# Redesigning a Minibinder Against a Helicobacter Thermonuclease Family Protein

The target was a thermonuclease family protein from Helicobacter, possibly a single domain of it: MLLLGYFFGDKVTFFDEKLTGSVYKIYDGDTITLHRDNKDYKIRFFGIDAPELKQEFGKESREHLLELCPIGSEATVSIKDKDKYGRIVGIIECKGYNLNKEQVAQGYAWAYTDYSFLYFPNQFNSKTKKLGLWQ

The binder was an 80-residue minibinder, and it began as: MKLKISPVSQKFKDKDGDEVEIFVIDTSDGRLWIVVVHGDDTYEKSFPNGERDKEEMKKKALEFLREVVPNIGDVEIDLE

A model of the two together, with the target as the first chain:
Amino acid sequence: MLLLGYFFGDKVTFFDEKLTGSVYKIYDGDTITLHRDNKDYKIRFFGIDAPELKQEFGKESREHLLELCPIGSEATVSIKDKDKYGRIVGIIECKGYNLNKEQVAQGYAWAYTDYSFLYFPNQFNSKTKKLGLWQ
Amino acid sequence: MKLKISPVSQKFKDKDGDEVEIFVIDTSDGRLWIVVVHGDDTYEKSFPNGERDKEEMKKKALEFLREVVPNIGDVEIDLE
């Protein structure tokens, strides 16, 4: 069950809480920091898993985020949960892109299906087209 | 999470001619997941105790599809 949204059997219920800030850091293909009101918020991308920076395609995954949402851009996070480390887990919109979706659709992240199949269709397509991770 | 079988996907058009895609996913942990893509929107629903015959899976999939795409019209879900 997600802290800010939850699933009950065959239904999905969401609490729609958002955070808007400027992109301060992009650590890798699924983790960034937003700055707002003199505070930094570390954001983990919901429903995806990107390769670590040192792994194959790790640098490419990070670079794809930088291309879509350069440092200093305004981004809005739809908050889904906090992880066990207190990080915000969410869906990031920036410059007209859903960054979580784009990472999977272009083959720069796996759909993380332990809790949600939201991005499974995007992975199904990127895998069929042999993009990025699926080459 | 591992899938028991390859996911079944089908495409339809709603009554306005917009594409709708449905995925029916039976996972190894026993859950049934139904994912519907309609334009830029993606909807998902899961059911516990995924030991269901194909007719029950079709019923669940169709019910959710009609819930999230009310203008889908008459369609049939085909599971292999």

## The site

On the target, the site ran through a loop, Thr113 to Leu118, and on to the helical residues Phe120, Pro121 and Phe124, with Lys101 on a separate helix. It was largely greasy and aromatic, with a positive charge at Lys101, a negative one at Asp114 and a polar patch around Ser116.

The starting binder met it mainly with strands. Its Phe23 lay against Phe120, Pro121 and Phe124, Ile25 against Phe117 and Phe120, and Trp33 against Ser116 and Phe117. Its Glu44 hydrogen-bonded to Ser116 and to the backbone of Phe117 and Leu118.

Structures and outcomes alike were computed: a model built each interface, and binding was judged from that model, never measured. Whether any of these designs really binds is unknown. Each trial altered the current lead, the best-ranked design so far.

## Trial 1: E44A

The first replacement shortened Glu44, on the binder's fourth strand. That side chain held the hydrogen bonds just described and also rested against Ser116 and Leu118 of the target.

The variant ranked far worse, and the starting design stayed the current lead. No trustworthy interface was modelled. Alanine cannot form side-chain hydrogen bonds, which probably explains the drop, since this was the only change.

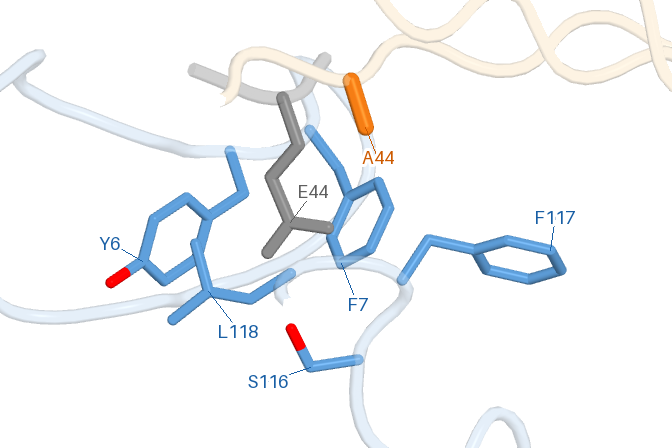
The close-up shows E44A with the old side chain in gray, the new one in orange, and target residues Tyr6, Phe7, Ser116, Phe117 and Leu118 in blue. Only one of the repeated predictions is pictured each time, with dashes for its possible hydrogen bonds; the description keeps to bonds found in a majority of the models.

## Trial 2: V35Y and F47H

Val35, on the third strand, touched the target's Pro121. Phe47, on the fourth, had no steady contact with the target. Tyrosine and histidine took their places.

Predicted binding was greatly reduced, so neither replacement was kept. The model again gave no reliable interface. Tyrosine is much bulkier than valine and may have fitted poorly, but the trial could not separate the two changes.

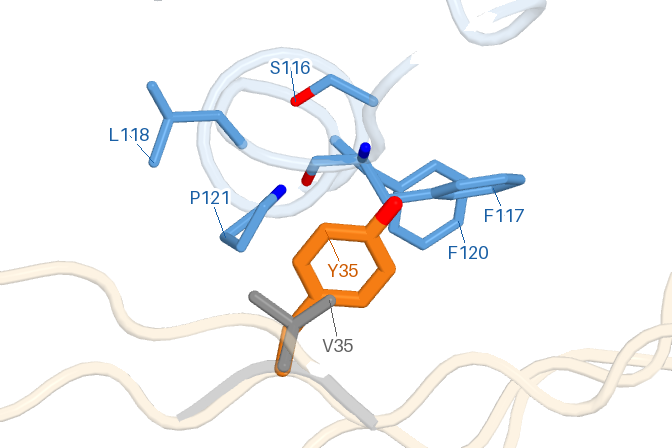
The close-up shows V35Y, with the variant laid onto the earlier design's pose, and target residues Ser116, Phe117, Leu118, Phe120 and Pro121.

## Trial 3: T42I and E44W

Two neighbors on the fourth strand changed here. Thr42 sat against the target's Leu118, and Glu44 still made its hydrogen bonds to Ser116, Phe117 and Leu118.

Predicted affinity fell sharply, and the current lead stood. With no dependable pose, there were no new contacts to read. Tryptophan lacks glutamate's charge and is far larger, a likely problem at position 44. What isoleucine did at 42 remained open.

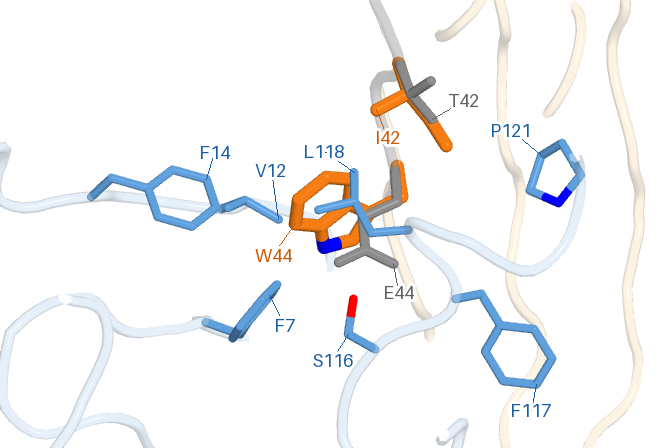
The close-up shows E44W and T42I, with the variant laid onto the earlier design's pose, and target residues Phe7, Val12, Phe14, Ser116, Phe117, Leu118 and Pro121.

## Trial 4: L3M, P7W, V35I and E44W

Four replacements came together. Leu3, in the loop at the binder's start, touched the target's Phe117 and Phe120; Pro7, on the first strand, touched Phe120; Val35 touched Pro121. Glu44 was the hydrogen-bonding residue from before.

This variant, too, ranked far worse and was set aside. Its interface could not be modelled with confidence. Losing the glutamate was again a plausible cause, though the other three changes could have contributed.

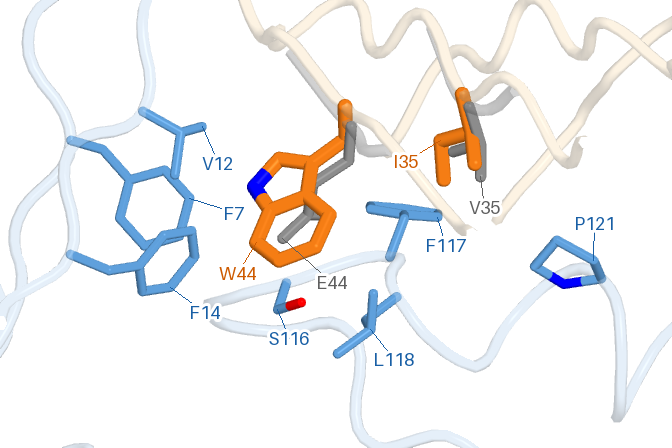
The close-up shows E44W and V35I, with the variant laid onto the earlier design's pose, and target residues Phe7, Val12, Phe14, Ser116, Phe117, Leu118 and Pro121.

## Trial 5: L3Q and P7F

The same two N-terminal positions changed again, now without the others. Leu3 lay against Phe117 and Phe120 of the target, and Pro7 against Phe120.

The pair ranked better, and both replacements were carried forward in a new current lead. Gln3 lost the old leucine contacts, while Phe7 reached both Phe120 and Phe124. The binder's Ile5 also came to touch Phe117 and Phe120. An added aromatic ring among the target's phenylalanines may have helped, but the two replacements were never tested apart.

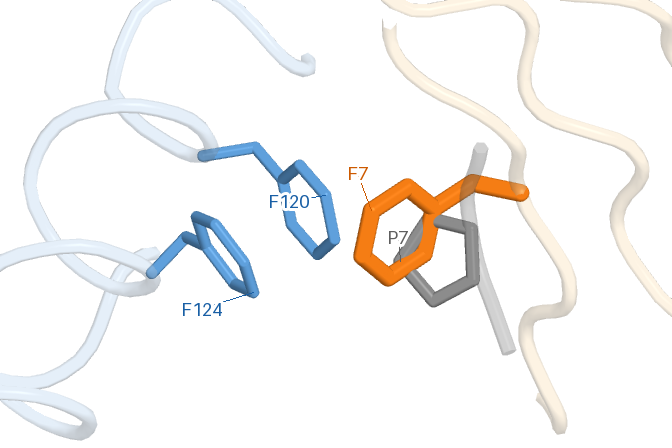
The close-up shows P7F and target residues Phe120 and Phe124.

## Trial 6: I22L, D40E, K59E and E67K

Of these four, only Asp40, in a loop, had a firm contact: its backbone hydrogen-bonded to the target's Lys101. Ile22, on the second strand, and Lys59, on the helix, had none, and helical Glu67 made only a slight contact with the target's Tyr6.

Predicted binding was essentially unchanged, and the current lead stayed as it was. Glu40 kept the backbone hydrogen bond and added a salt bridge to Lys101, as opposite charges allow. Lys67 lost the faint touch on Tyr6. Why the new salt bridge brought no overall gain, the contacts do not say.

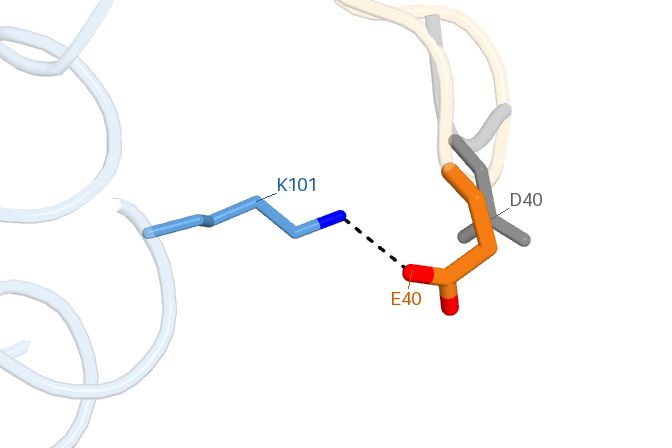
The close-up shows D40E and target residue Lys101.

## Trial 7: S9L

One replacement, on the first strand: Ser9, which had no steady contact with the target, became leucine.

Predicted affinity rose, and S9L joined the current lead. Leu9 now rested against the target's Phe124, and the modelled pose shifted somewhat. A nonpolar side chain suits that aromatic neighbor better than a small polar one, which is the likely reason.

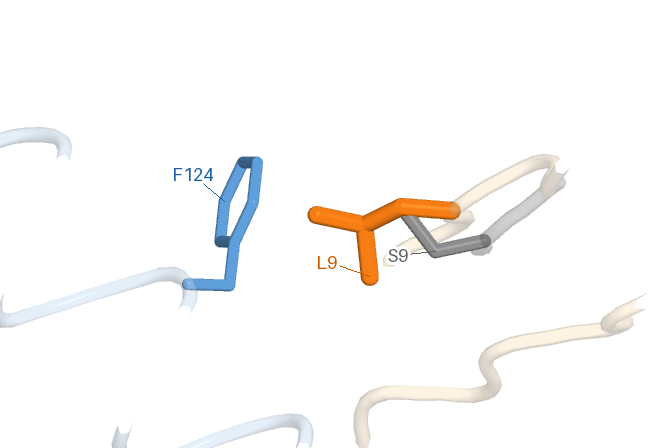
The close-up shows S9L and target residue Phe124.

## Trial 8: D29R, D40E, N49T and E51D

All four positions lay in loops. Asp29, Asn49 and Glu51 had no steady contact with the target, while the backbone of Asp40 held its hydrogen bond to Lys101.

The set ranked better, and all four replacements entered the current lead. Arg29 formed a salt bridge with the target's Asp114, and Glu40 formed one with Lys101 while keeping the backbone bond. The pose shifted again, and Gln3, brought in earlier, now hydrogen-bonded to Thr113, both its side chain and its backbone. Thr49 and Asp51 touched nothing. Matching opposite charges at two places may have driven the gain, though no single replacement can claim it.

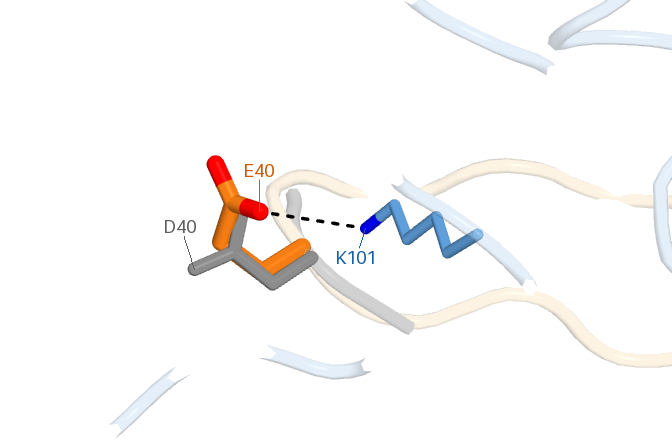
The close-up shows D40E and target residue Lys101.

## Trial 9: F7L, L9Y, E40K and E44Q

Here four contact residues changed at once. Phe7 touched Phe120 and Phe124, Leu9 touched Phe124, Glu40 was paired with Lys101, and Glu44 hydrogen-bonded to Ser116, Phe117 and Leu118.

Predicted binding was far weaker, and nothing was kept. Yet much of the interface survived on paper: Leu7 and Tyr9 kept their predecessors' contacts, and Gln44 kept the hydrogen bonds. Lys40 kept only its backbone bond, since its positive charge could not pair with Lys101. Elsewhere, Gln3 lost its bond to Thr113's backbone, Ile5 its contact with Phe120, and Val35 its contact with Phe117. These losses seem too modest to account fully for so large a fall.

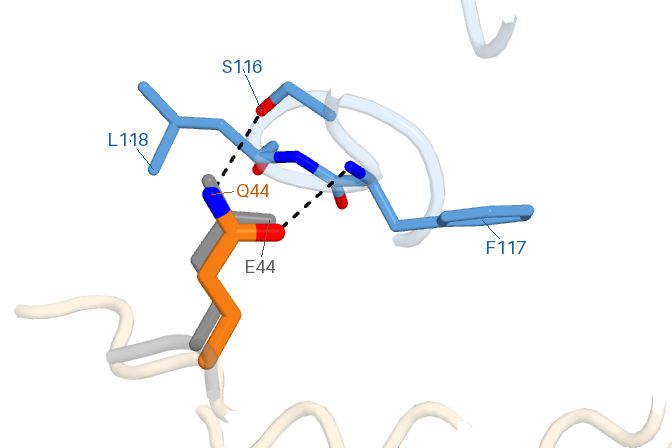
The close-up shows E44Q and target residues Ser116, Phe117 and Leu118.

## Trial 10: Q10M, F23W, Y43M and L62K

Phe23, on the second strand, lay against Phe120, Pro121 and Phe124 of the target. Gln10, Tyr43 and Leu62 had no steady contact.

The outcome was about level with the current lead, which was retained. Trp23 touched the same three residues, as another large aromatic side chain might, and Met43 brushed Leu118. Leu9, however, lost its contact with Phe124.

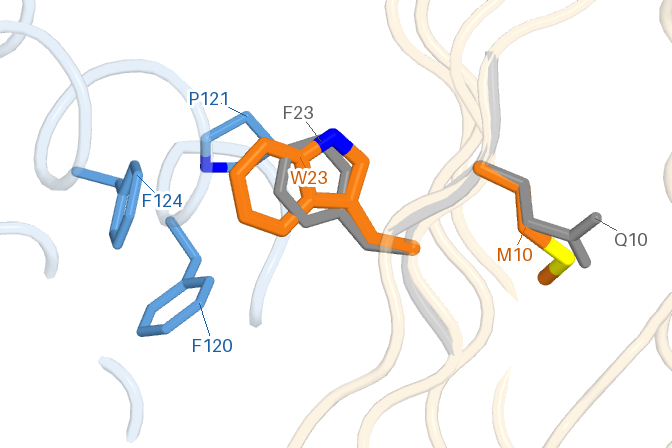
The close-up shows F23W and Q10M, with the old binder laid onto the new pose, and target residues Phe120, Pro121 and Phe124.

## Trial 11: E56D

Glu56, on the binder's helix, had no steady contact with the target, and aspartate took its place.

Predicted affinity held about steady, and the replacement was not carried forward. Asp56 made no contact either, and the charge was the same, so little change was to be expected.

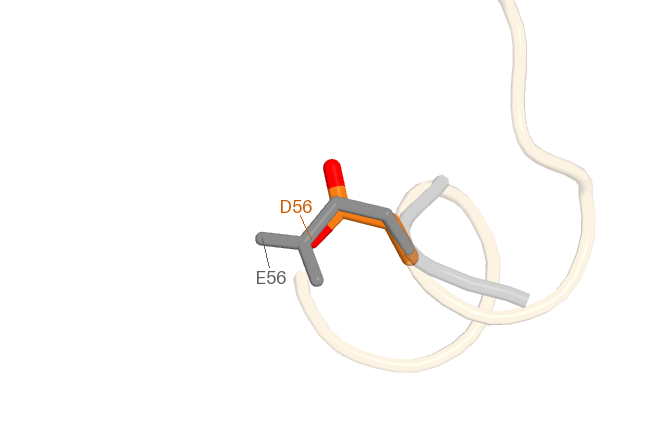
The close-up shows E56D, with no target residue close enough to be drawn.

## Trial 12: L9M, F23L, V35S and E44Q

Four strand residues at the interface changed together. Leu9 touched Phe124; Phe23 touched Phe120, Pro121 and Phe124; Val35 now touched both Phe117 and Pro121; and Glu44 held its hydrogen bonds.

The variant ranked far worse, leaving the current lead in place. No believable interface emerged. Serine is small and polar where valine had met greasy residues, one possible weakness among four.

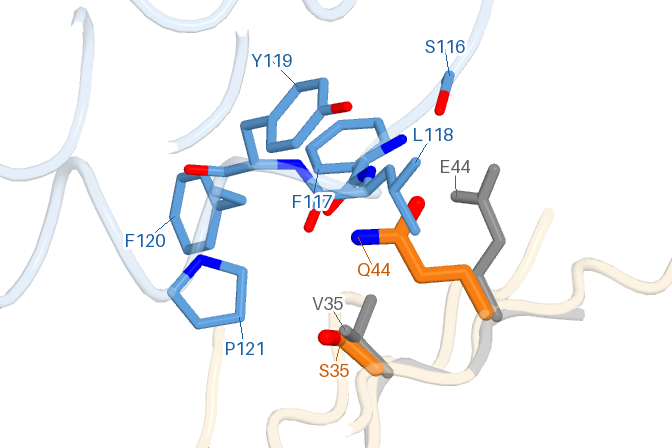
The close-up shows E44Q and V35S, with the variant laid onto the earlier design's pose, and target residues Ser116, Phe117, Leu118, Tyr119, Phe120 and Pro121.

## Trial 13: L9F, W33Q, E40F and T42Y

Again every position was a contact. Leu9 met Phe124, Trp33 met Tyr115, Ser116 and Phe117, Glu40 was bonded to Lys101, and Thr42 met Leu118.

Predicted binding was severely reduced, and the current lead remained. The model settled on no clear pose. Phenylalanine at 40 cannot offer Lys101 a negative charge, and that may have been part of the trouble, but the four effects cannot be untangled.

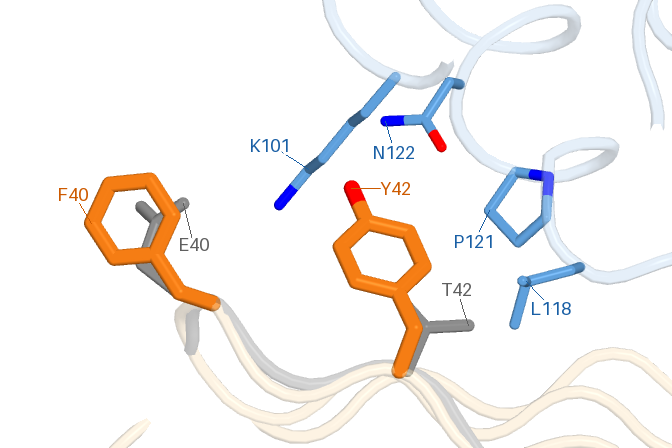
The close-up shows T42Y and E40F, with the variant laid onto the earlier design's pose, and target residues Lys101, Leu118, Pro121 and Asn122.

## Trial 14: M1G and D78K

These replacements sat near the two ends of the chain. Met1 had touched Asp114 in the starting design but no longer did so in the current lead, and Asp78 had no steady contact.

The ranking scarcely moved, and neither was adopted. Gly1 and Lys78 made no contact with the target, in keeping with the flat result.

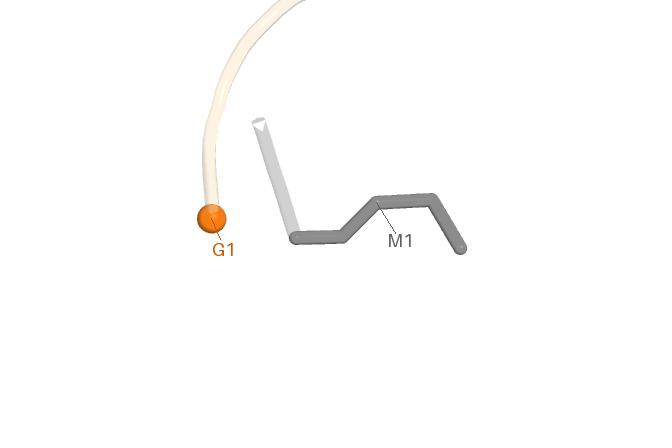
The close-up shows M1G, with no target residue close enough to be drawn.

## Trial 15: D74E

Asp74, in a loop away from the target, became glutamate, one acid for another.

Predicted binding was much the same, and the current lead was kept. Glu74 found no contact.

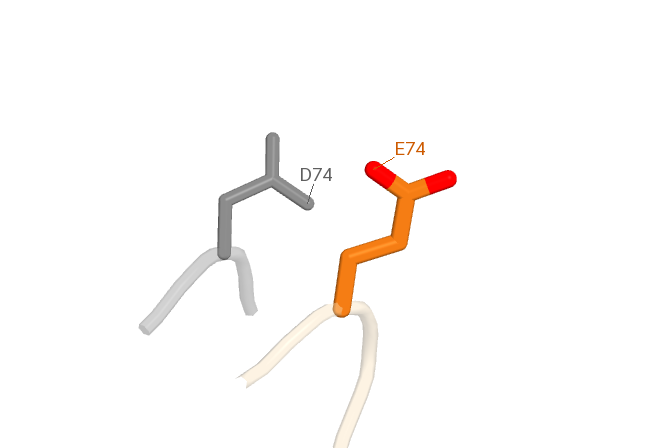
The close-up shows D74E, with no target residue close enough to be drawn.

## Trial 16: K15Q and D78K

Lys15 and Asp78, both in loops, had no steady contact with the target. The second replacement had already appeared beside M1G.

Once more the variant ranked about equal, and it was not carried forward. Neither new side chain met the target.

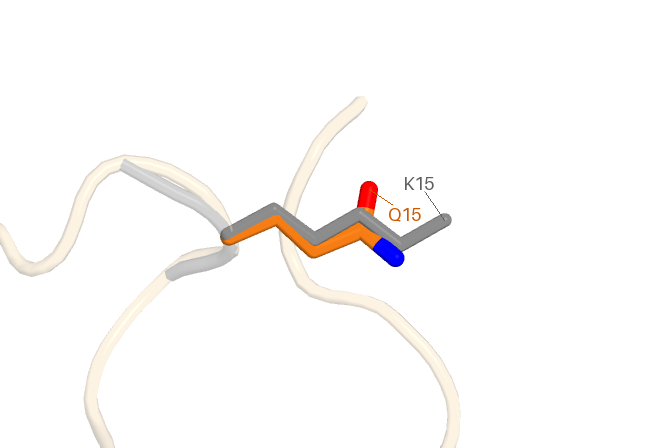
The close-up shows K15Q, with the old binder laid onto the new pose and no target residue close enough to be drawn.

## Trial 17: E80N

The last residue of the binder, Glu80, made no steady contact, and asparagine replaced it.

Predicted affinity was practically unchanged, and the current lead stood. Asn80 made no contact either.

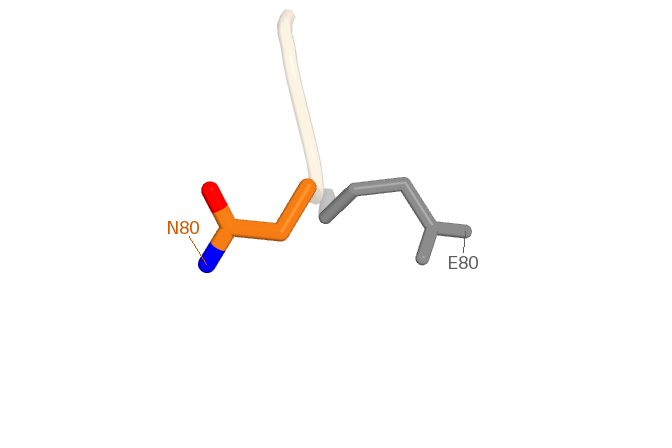
The close-up shows E80N, with no target residue close enough to be drawn.

## The final design

The overall best was the design from trial 8, which carried L3Q, P7F, S9L, D29R, D40E, N49T and E51D. It ranked far better than the start, with a confidently modelled interface: MKQKISFVLQKFKDKDGDEVEIFVIDTSRGRLWIVVVHGEDTYEKSFPTGDRDKEEMKKKALEFLREVVPNIGDVEIDLE

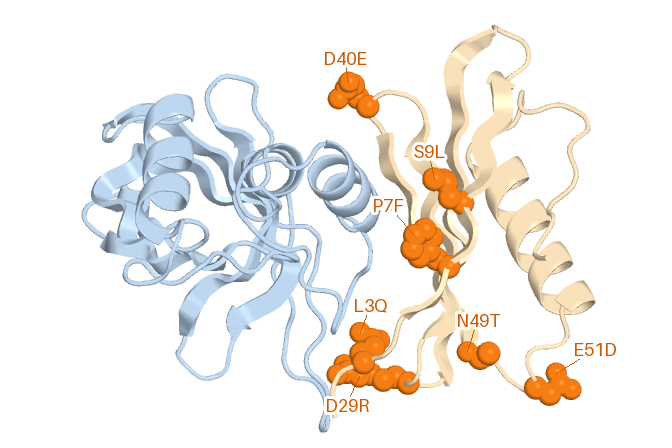
The whole final complex is shown with the target in pale blue, the binder in pale orange, and the side chains that differ from the start as orange spheres.

## What this target wants from a binder

The predictions favored a greasy first strand facing Phe120 and Phe124. Leucine at 9 was the clearest gain, because it was tested alone. Phenylalanine at 7 arrived with L3Q, so its share is uncertain. Methionine, phenylalanine and tyrosine at 9 appeared only in poorly ranked groups, which does not condemn them individually.

At the center, the best design kept Phe23, Ile25, Trp33 and Val35 against the target's greasy surface. A large aromatic side chain seems to suit 23, where tryptophan held the same contacts. Val35 and Thr42 are best left alone for now: every variant changing them ranked far worse, though always alongside other replacements.

Glu44 was the firmest lesson. Alanine alone was enough for a steep predicted loss, and tryptophan and glutamine fared no better in company. The predictions favor keeping glutamate there.

At the edges, charge should be complementary: a negative side chain at 40 for Lys101, and a positive one at 29 for Asp114. The support is moderate, since D40E made its salt bridge once without a gain and once within a better-ranked group. Glutamine at 3 may add a polar link to Thr113.

What to avoid, on these predictions, is removing Glu44, placing a positive charge opposite Lys101, or changing several contact residues at once. Replacements far from the target, on the helix or near the chain ends, offered little either way.